# Side-chain recognition between a helical minibinder and an actinomycete dehydratase

The site considered here, on a dehydratase from Actinomycetes, poses a problem of mixed chemistry. Aromatic and aliphatic side chains lie among acids, bases and exposed backbone groups, many of them on loops. A binder must cover the nonpolar surface while compensating the polar groups that it displaces from water.

The target sequence: MKGEEGVTHARPAAAELVYAEDMHVGQQVELGSYEVTDADLVEFASAWDPQWFHVDSEAAEQGQFGGLIASGIHTLAILTRLTFEAVGYRWAMIAGRGFKELRFPRPVRPGDVLTGEVVLSDIAFDDRERALVTTQSTLVEQHGRPVLTVQLEAYVRARPQ

The starting binder, 72 residues with two helices: SDMEMAEIDLEYSLFELGEVMRFLQKMLDELPDSDDEGIAERRESLQEMLESAQKDYDEALAEYEALRAAMQ

Predicted structure:
Amino acid sequence: MKGEEGVTHARPAAAELVYAEDMHVGQQVELGSYEVTDADLVEFASAWDPQWFHVDSEAAEQGQFGGLIASGIHTLAILTRLTFEAVGYRWAMIAGRGFKELRFPRPVRPGDVLTGEVVLSDIAFDDRERALVTTQSTLVEQHGRPVLTVQLEAYVRARPQ
Amino acid sequence: SDMEMAEIDLEYSLFELGEVMRFLQKMLDELPDSDDEGIAERRESLQEMLESAQKDYDEALAEYEALRAAMQ
């Protein structure tokens, strides 16, 4: 029944949420895919990171990267989108906390098809009815080569009493 | 060559890490000057992310400079 919850804008009921106690270290989340287009890259970068190699195809072709490349900020946003789509937005999220070990091994270019994997590496409960959940995330392009690796941290709600 | 490809990848890495650091600094600069606990936690988080990105940048730069020296 993917379409009923994935296409509605209704918030999941509390009984449908995945709370920190429902997660476990070693859990894997397989991501769907995102096809990168020139239009998507230019639209994002024009708003957030309007450097010529992100927005001007002709100039970018003459530059050191030989064509348009995605902003690293956009690549991080794609990871976030794919992660939450993969879990149906059901994680009982409070807020993102931060990241560590950020790497951009390869450029993301128009025509790339990105997918990846997220592995839960730590779950640390505190005394505020929440846990700090740490994930190790990898995006790869269509040939399986990494374009982004990062360790992400987020607070997830503990199950209400 | 493998060394030339590694050089380009490191240049790209440095470029993107620099972009992330500038973005984080902008977010940090835009936080209200407040003693609210939520804002203080956000400031600390942004500062930690910026420090982590700086560390990642410095490591990539050292690797790049070593590669450039070896290519000479």
């Amino acid at each position: 029944m993917k379409g009923e919850e994935g296409v509605t804008h209704a918030r999941p009921a509390a009984a449908e949420l995945v709370y920190a106690e429902d997660m476990h270290v070693g859990q894997q989340v397989e991501l769907g895919s995102y096809e990168v287009t020139d239009a998507d890259l230019v639209e994002f970068a024009s708003a957030w990171d309007p450097q010529w190699f992100h927005v001007d195809s002709e100039a970018a072709e003459q530059g050191q990267f030989g064509g348009l490349i995605a902003s690293g900020i956009h690549t991080l946003a794609i990871l976030t989108r794919l992660t939450f789509e993969a879990v149906g937005y059901r994680w009982a999220m409070i807020a993102g906390r931060g990241f560590k070990e950020l790497r951009f091994p390869r450029p993301v270019r128009p025509g790339d098809v990105l997918t990846g994997e997220v592995v839960l590496s730590d779950i640390a409960f505190d005394d505020r009815e929440r846990a700090l959940v740490t994930t190790q995330s990898t995006l790869v392009e269509q040939h399986g080569r990494p374009v982004l690796t990062v360790q992400l941290e987020a607070y997830v709600r503990a199950r209400p009493q | 060559s493998d060394m030339e490809m590694a050089e380009i990848d490191l240049e790209y890495s440095l470029f993107e890490l620099g972009e992330v650091m500038r973005f984080l600094q902008k977010m940090l600069d835009e936080l209200p000057d407040s003693d609210d606990e939520g804002i203080a936690e956000r400031r600390e988080s942004l500062q930690e992310m910026l420090e982590s990105a700086q560390k990642d940048y410095d490591e990539a730069l050292a690797e790049y400079e070593a590669l450039r020296a070896a290519m000479q």

All structures and binding effects described here come from computational prediction, not from laboratory measurement. Each variant is made from, and compared with, the parent sequence, meaning the best design up to that point.

## Y12M

The mutation Y12M leaves predicted binding about the same and is not carried forward. In the binder's first helix, Y12 lies against target F65, I69, F104, R106 and P107, of which methionine retains only F65 and P107. New contacts nearby, including a hydrogen bond from binder E19 to the target's G72 backbone, may offset the loss.

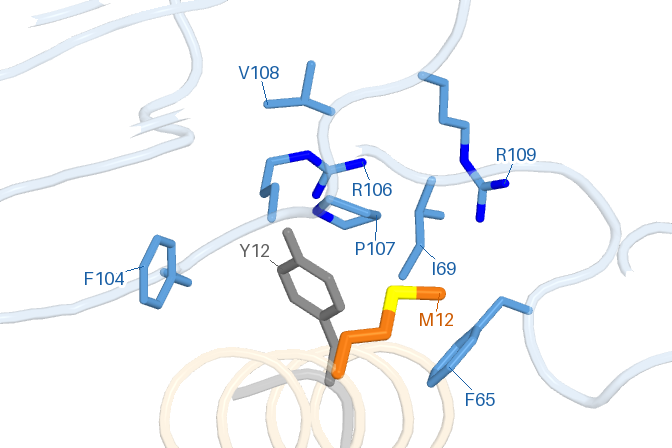
Y12M, with the old side chain in gray, the new one in orange, and target residues including F65, I69 and P107 in blue. Throughout, dashed lines are the polar contacts of just the one model drawn; some don't hold up in repeat predictions, and the text doesn't count them.

## Y12K and S52A

The variant combining Y12K and S52A is predicted to bind more weakly. In the parent sequence, Y12 occupies a largely nonpolar patch and S52, in the second helix, touches target K100. The variant has no reliably modelled arrangement, so contacts cannot explain the result or apportion it between the mutations.

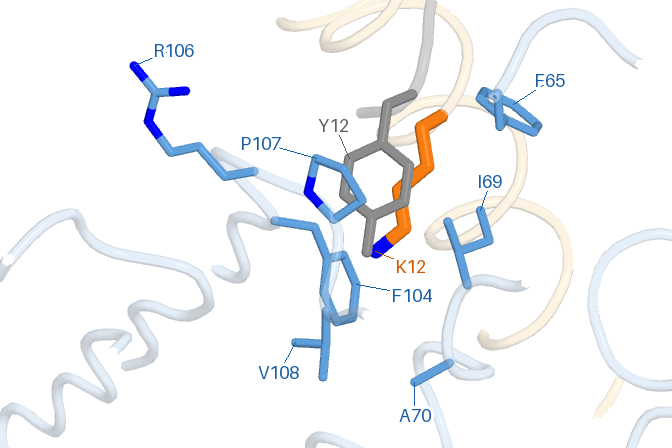
Y12K with target F65, I69, F104, R106 and P107.

## R42E and A66E

Together, R42E and A66E make little difference to expected affinity, and the parent sequence stands. Neither second-helix position holds a steady contact with the target before or after mutation. Target R103 exchanges its salt bridge with binder D56 for one with E63, apparently an even trade.

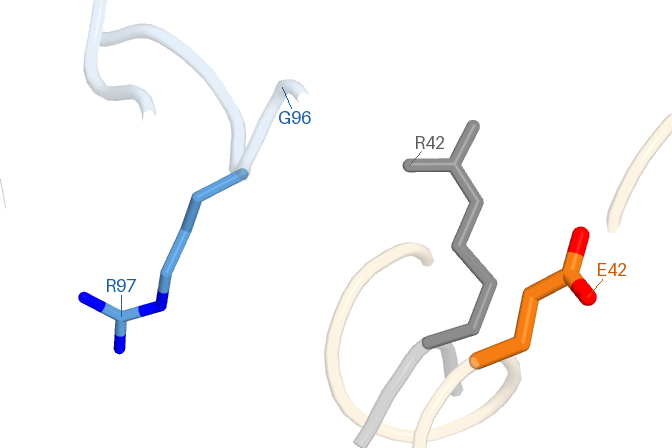
R42E with target G96 and R97.

## E19T

With E19T, the binder is predicted to bind far more tightly. Its first-helix glutamate hydrogen-bonds to target H54 but holds a negative charge close to target D49. Threonine instead hydrogen-bonds to target Q51 and rests against I73, while binder E16 takes over the bond to H54 and binder I8 meets target F65.

Relief of repulsion is a likely contributor, although E16 now lies near that same aspartate. Threonine's hydroxyl and methyl groups also seem well matched to a boundary between polar and nonpolar surface. This variant becomes the parent sequence.

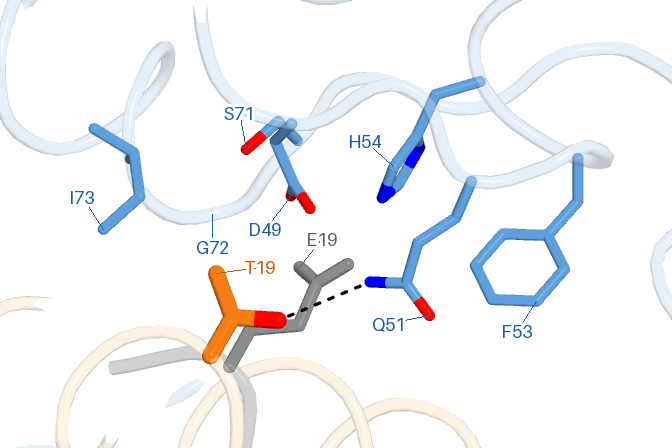
E19T among target D49, Q51, H54 and I73.

## M49F

M49F is predicted to diminish binding. The second-helix methionine lies across G98 and F99 of a target strand, and phenylalanine extends that coverage to G96 and R97. Elsewhere, however, binder I8, Y12 and E16 lose contacts with target F65, I69 and H54, respectively. The rigid ring may shift the binder at the expense of its first helix.

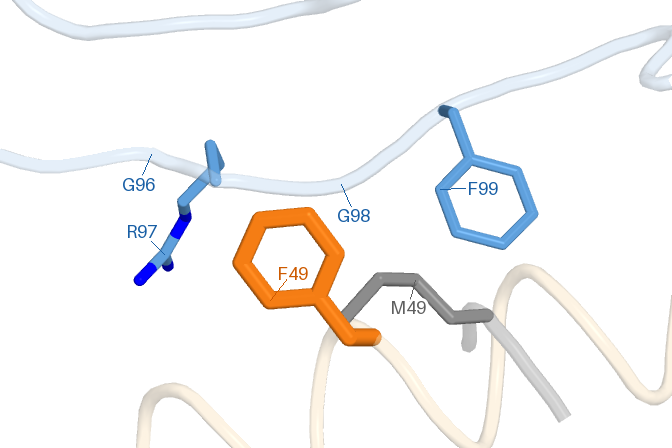
M49F beside target G96, R97, G98 and F99.

## Y12I

The Y12I variant is a poorer predicted binder. Isoleucine still touches target F65, I69 and P107 but falls short of F104 and R106. Lost reach is probably only part of the cause, since methionine also gives up contacts yet is tolerated in the starting sequence. Isoleucine's branched, less flexible shape may adapt less readily.

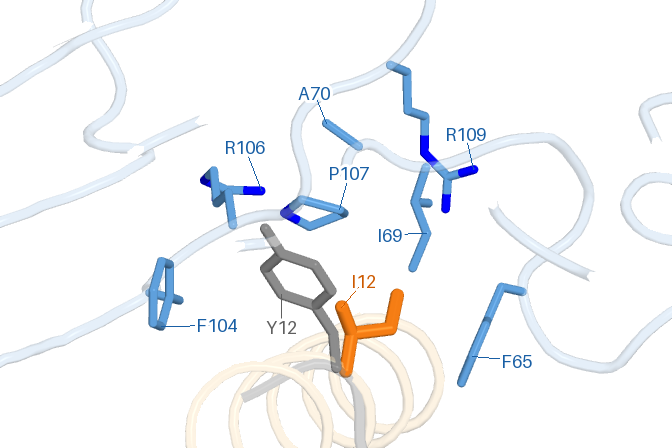
Y12I with target F65, I69, F104, R106 and P107.

## S13V

S13V is expected to reduce affinity. This first-helix serine hydrogen-bonds to the backbone of target F104, whereas valine only grazes that residue. Its hydrocarbon side chain cannot replace the bond and probably leaves a backbone polar group without a partner.

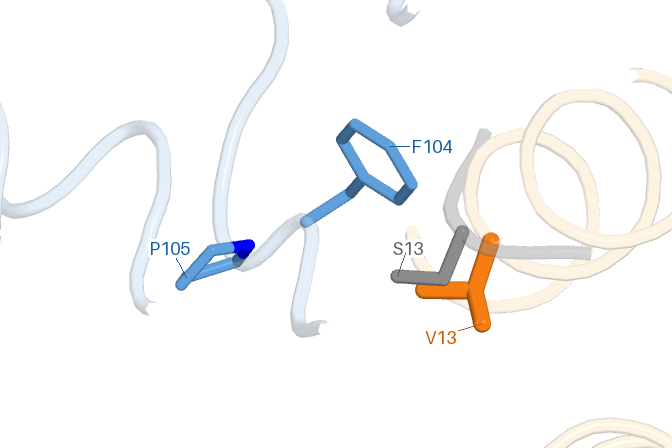
S13V next to target F104 and P105.

## Y12V and T19K

Combining Y12V with T19K gives a far poorer predicted binder. Valine loses the tyrosine's contacts with target F104 and R106. Lysine forms a salt bridge with target D49 and a hydrogen bond to H54, but abandons Q51 and I73, and binder F23 also parts from I73. Neither mutation can be assigned the loss alone, but an attractive charge pair evidently does not guarantee a better interface.

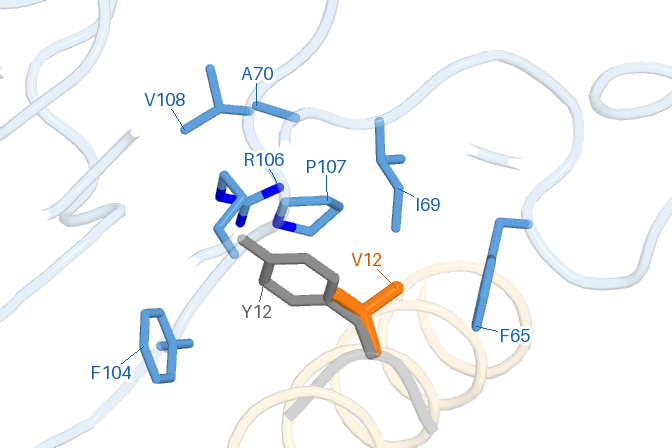
Y12V with target F65, I69, F104, R106 and P107.

## I8N

The binder carrying I8N is predicted to bind much more weakly. I8, early in the first helix, leans on target F65, while asparagine finds no lasting partner. Hydrogen bonds from binder E16, T19 and S45 to target H54, Q51 and R97 also disappear. A small hydrophobic contact may therefore help to seat a much wider surface.

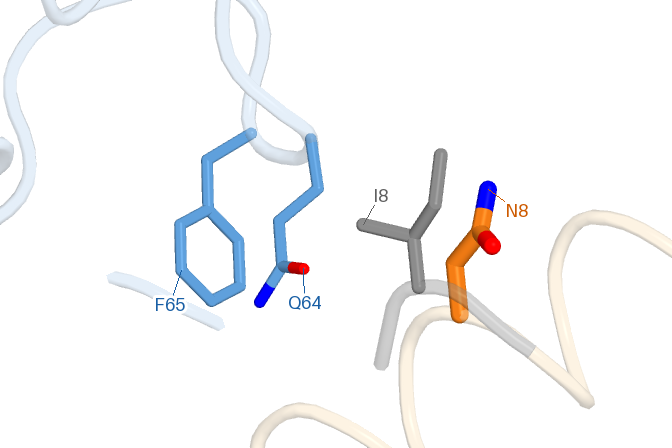
I8N near target Q64 and F65.

## R68L

R68L is essentially neutral for predicted binding and is not retained. Neither arginine nor leucine engages the target from this position near the end of the second helix. The hydrogen bond between binder S45 and target R97 lapses without evident cost.

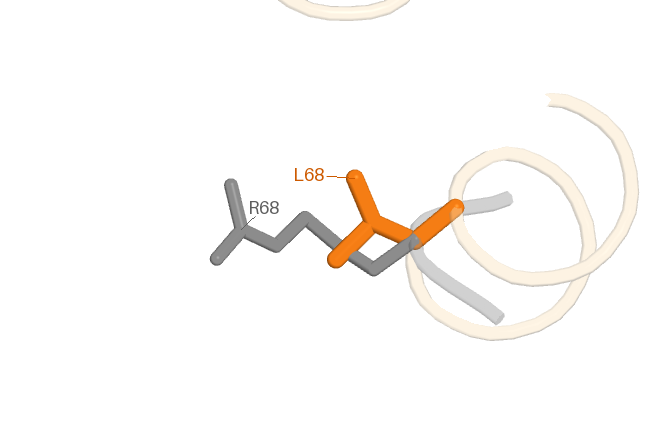
R68L, with no target residue close enough to be drawn.

## A53V

Expected affinity hardly moves with A53V, so alanine stays. In the second helix, binder A53 just brushes target F99, and the larger valine makes fuller contact. Binder S45 again loses its bond to target R97, and the added packing brings no net advantage.

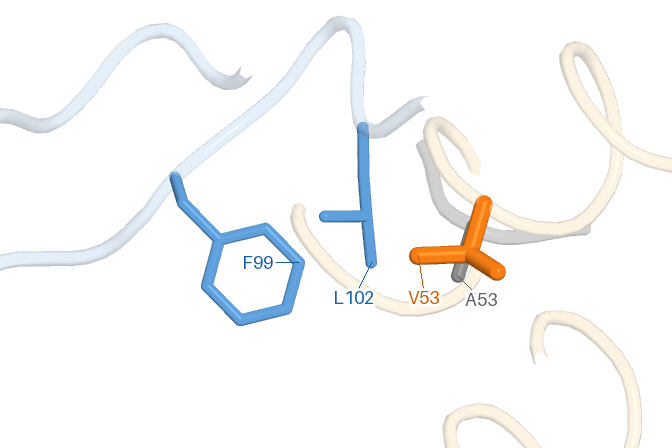
A53V beside target F99 and L102.

## F15N

F15N is predicted to boost binding. The first-helix phenylalanine touches target F53 and F65, whereas asparagine keeps only F53, and the bond from binder S45 to target R97 is lost. These contacts do not explain the gain, though a small amide may suit a position near polar target residues such as Q51. F15N joins E19T in the parent sequence.

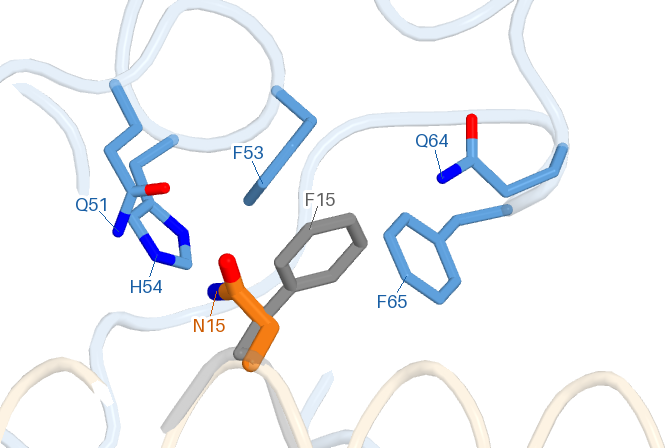
F15N among target Q51, F53, H54 and F65.

## F23W and D56W

The variant with F23W and D56W is level with the parent sequence by the score and is set aside. In the first helix, W23 keeps the contact with target I73 and adds W48, although binder T19 loses I73. In the second, W56 touches target R103 and hydrogen-bonds to E101, but gives up the aspartate's bond to the L102 backbone. The larger rings seem to exchange interactions without improving on them.

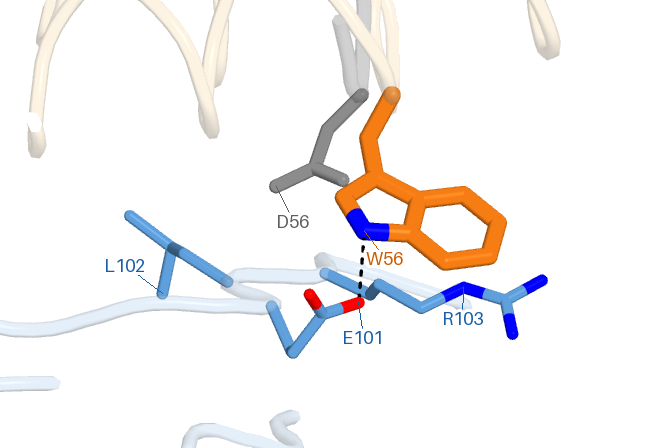
D56W alongside target E101, L102 and R103.

## T19N

T19N is expected to reduce affinity. Asparagine hydrogen-bonds to target D49 but forfeits threonine's bond to Q51 and its contact with I73. Because both side chains are neutral, avoiding negative charge appears insufficient here; threonine's shape and methyl group probably matter too.

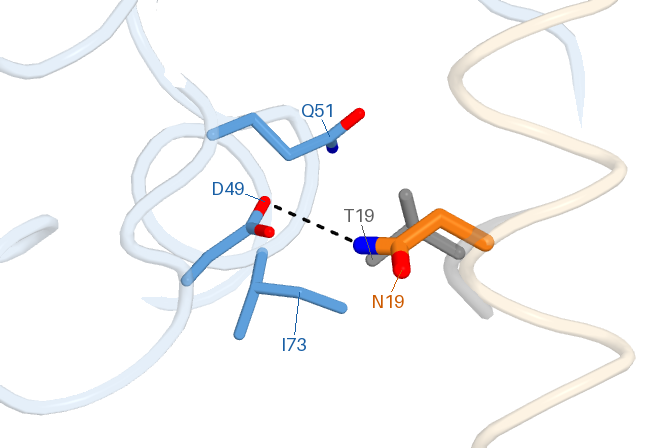
T19N with target D49, Q51 and I73.

## L24I

The L24I variant is predicted to bind about as tightly as the parent sequence, which is kept. Both isomers reach target F99 from the first helix, suggesting that this hydrophobic contact is indifferent to where the side chain branches.

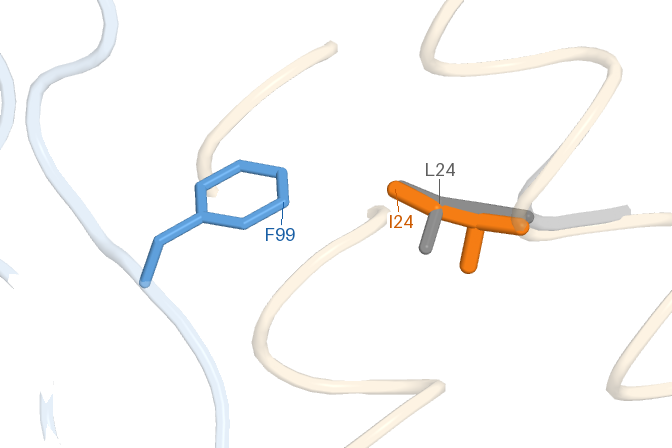
L24I next to target F99.

## Y12L and N15L

The variant pairing Y12L with N15L is inferior by the score. Binder L12 retains target F65, R106 and P107 but loses I69 and F104, while L15 touches target F53 and F65, as the original phenylalanine does. Binder E16 also loses its bond to target H54. Either mutation could be responsible, since one removes the tyrosine ring and the other restores a nonpolar side chain where asparagine is favored.

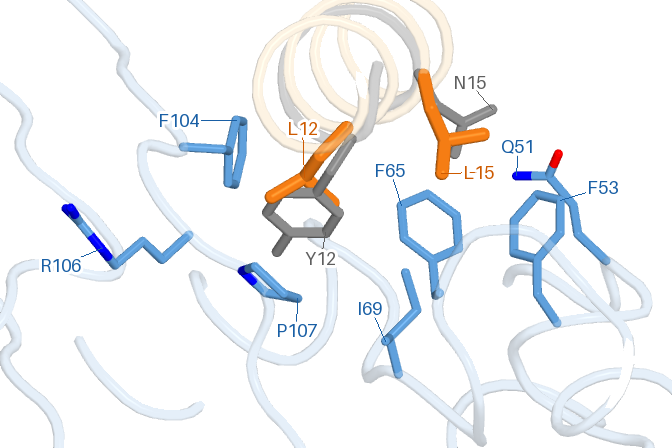
Y12L and N15L with target F53, F65, I69, F104 and P107.

## S13D and D56T

Together, S13D and D56T are expected to enhance affinity. Binder D13 preserves the hydrogen bond to the target's F104 backbone, lies against R103 and F104, and forms a salt bridge with R103. Binder T56 likewise preserves the bond to the target's L102 backbone while extending its packing from E101 to L102 and R103.

In addition, binder Y12 gains a hydrogen bond to the backbone of target A70, and binder K55 pairs with target E101. The benefit plausibly comes from adding interactions while keeping existing backbone bonds, though the mutations' shares cannot be separated. Both enter the parent sequence.

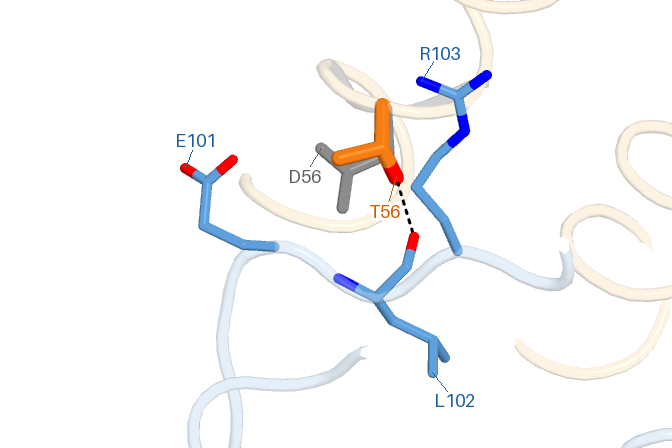
D56T alongside target E101, L102 and R103.

## M49D

M49D has no clear effect on predicted binding, and methionine remains. The binder's new aspartate still contacts target G98 and F99 and adds a hydrogen bond to the F99 backbone. That bond may repay the cost of placing a charge against the strand.

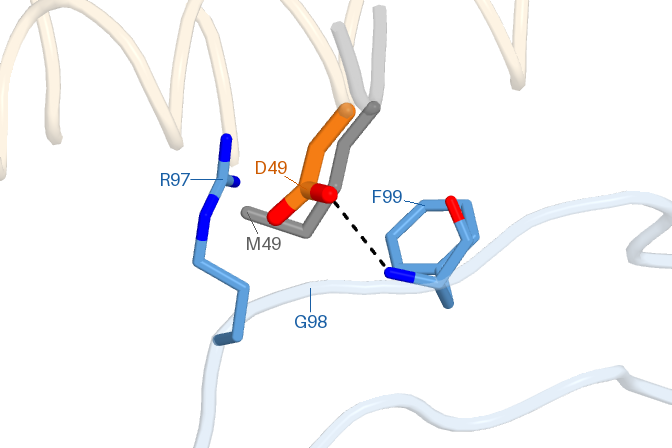
M49D beside target R97, G98 and F99.

## D9F and D13E

D9F with D13E yields a comparable predicted binder, leaving the parent sequence unchanged. In the first helix, F9 trades a salt bridge with target R106 for packing that extends to P107. Binder E13 reproduces the aspartate's interactions with target R103 and F104. Binder Y12 and T56 lose their hydrogen bonds to the target backbone, which may cancel any benefit from the ring.

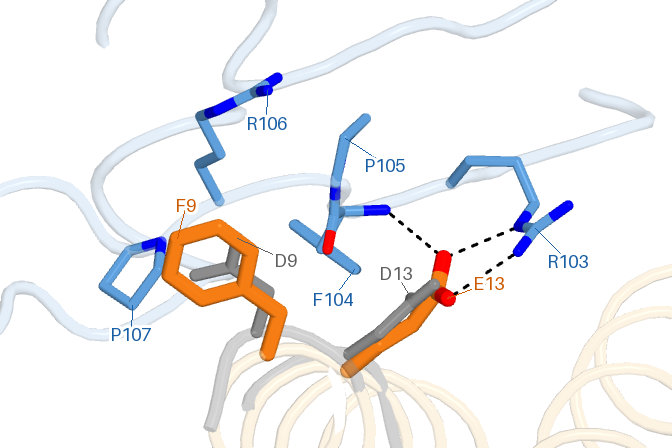
D9F and D13E with target R103, F104, R106 and P107.

## The design with S13D, F15N, E19T and D56T

The best design overall carries these four mutations. It is predicted to bind far more tightly than the starting binder, and its interface is modelled with confidence.

Its sequence: SDMEMAEIDLEYDLNELGTVMRFLQKMLDELPDSDDEGIAERRESLQEMLESAQKTYDEALAEYEALRAAMQ

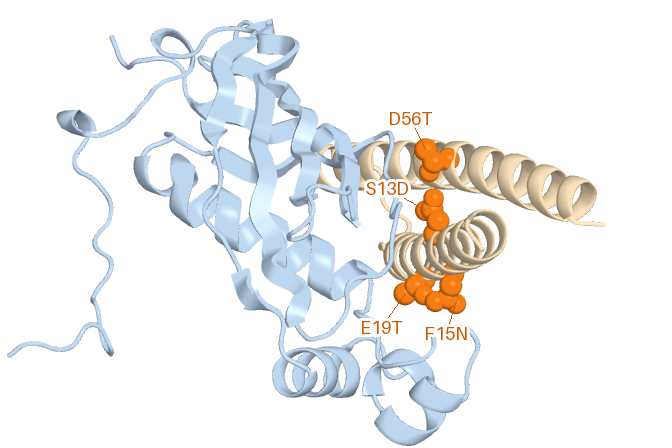
The whole final complex, with the target in pale blue, the binder in pale orange, and side chains that differ from the start as orange spheres.

## What this target wants from a binder

The predictions favor a first helix that covers the target's nonpolar loop surface, with hydrophobic I8 against target F65 and Y12 spanning F65, I69, F104, R106 and P107. Binder L17, V20, F23 and L24 continue this face over target I73, F99, L102 and F104.

Between these contacts, polar side chains are favored. Binder position 19 does best with threonine bonding to target Q51, and position 15 with asparagine. Position 13 should hydrogen-bond to the target's F104 backbone, and an acid there can also pair with R103. The second helix follows the target from R97 to R103, with binder T56 bonding to the L102 backbone and binder E48, K55 and E63 supplying complementary charges.

The predictions disfavor asparagine at binder position 8, branched aliphatic replacements for Y12, valine at 13, glutamate or asparagine at 19, and phenylalanine at 49. Added bulk or a new salt bridge seems to offer little when it displaces contacts that already fit.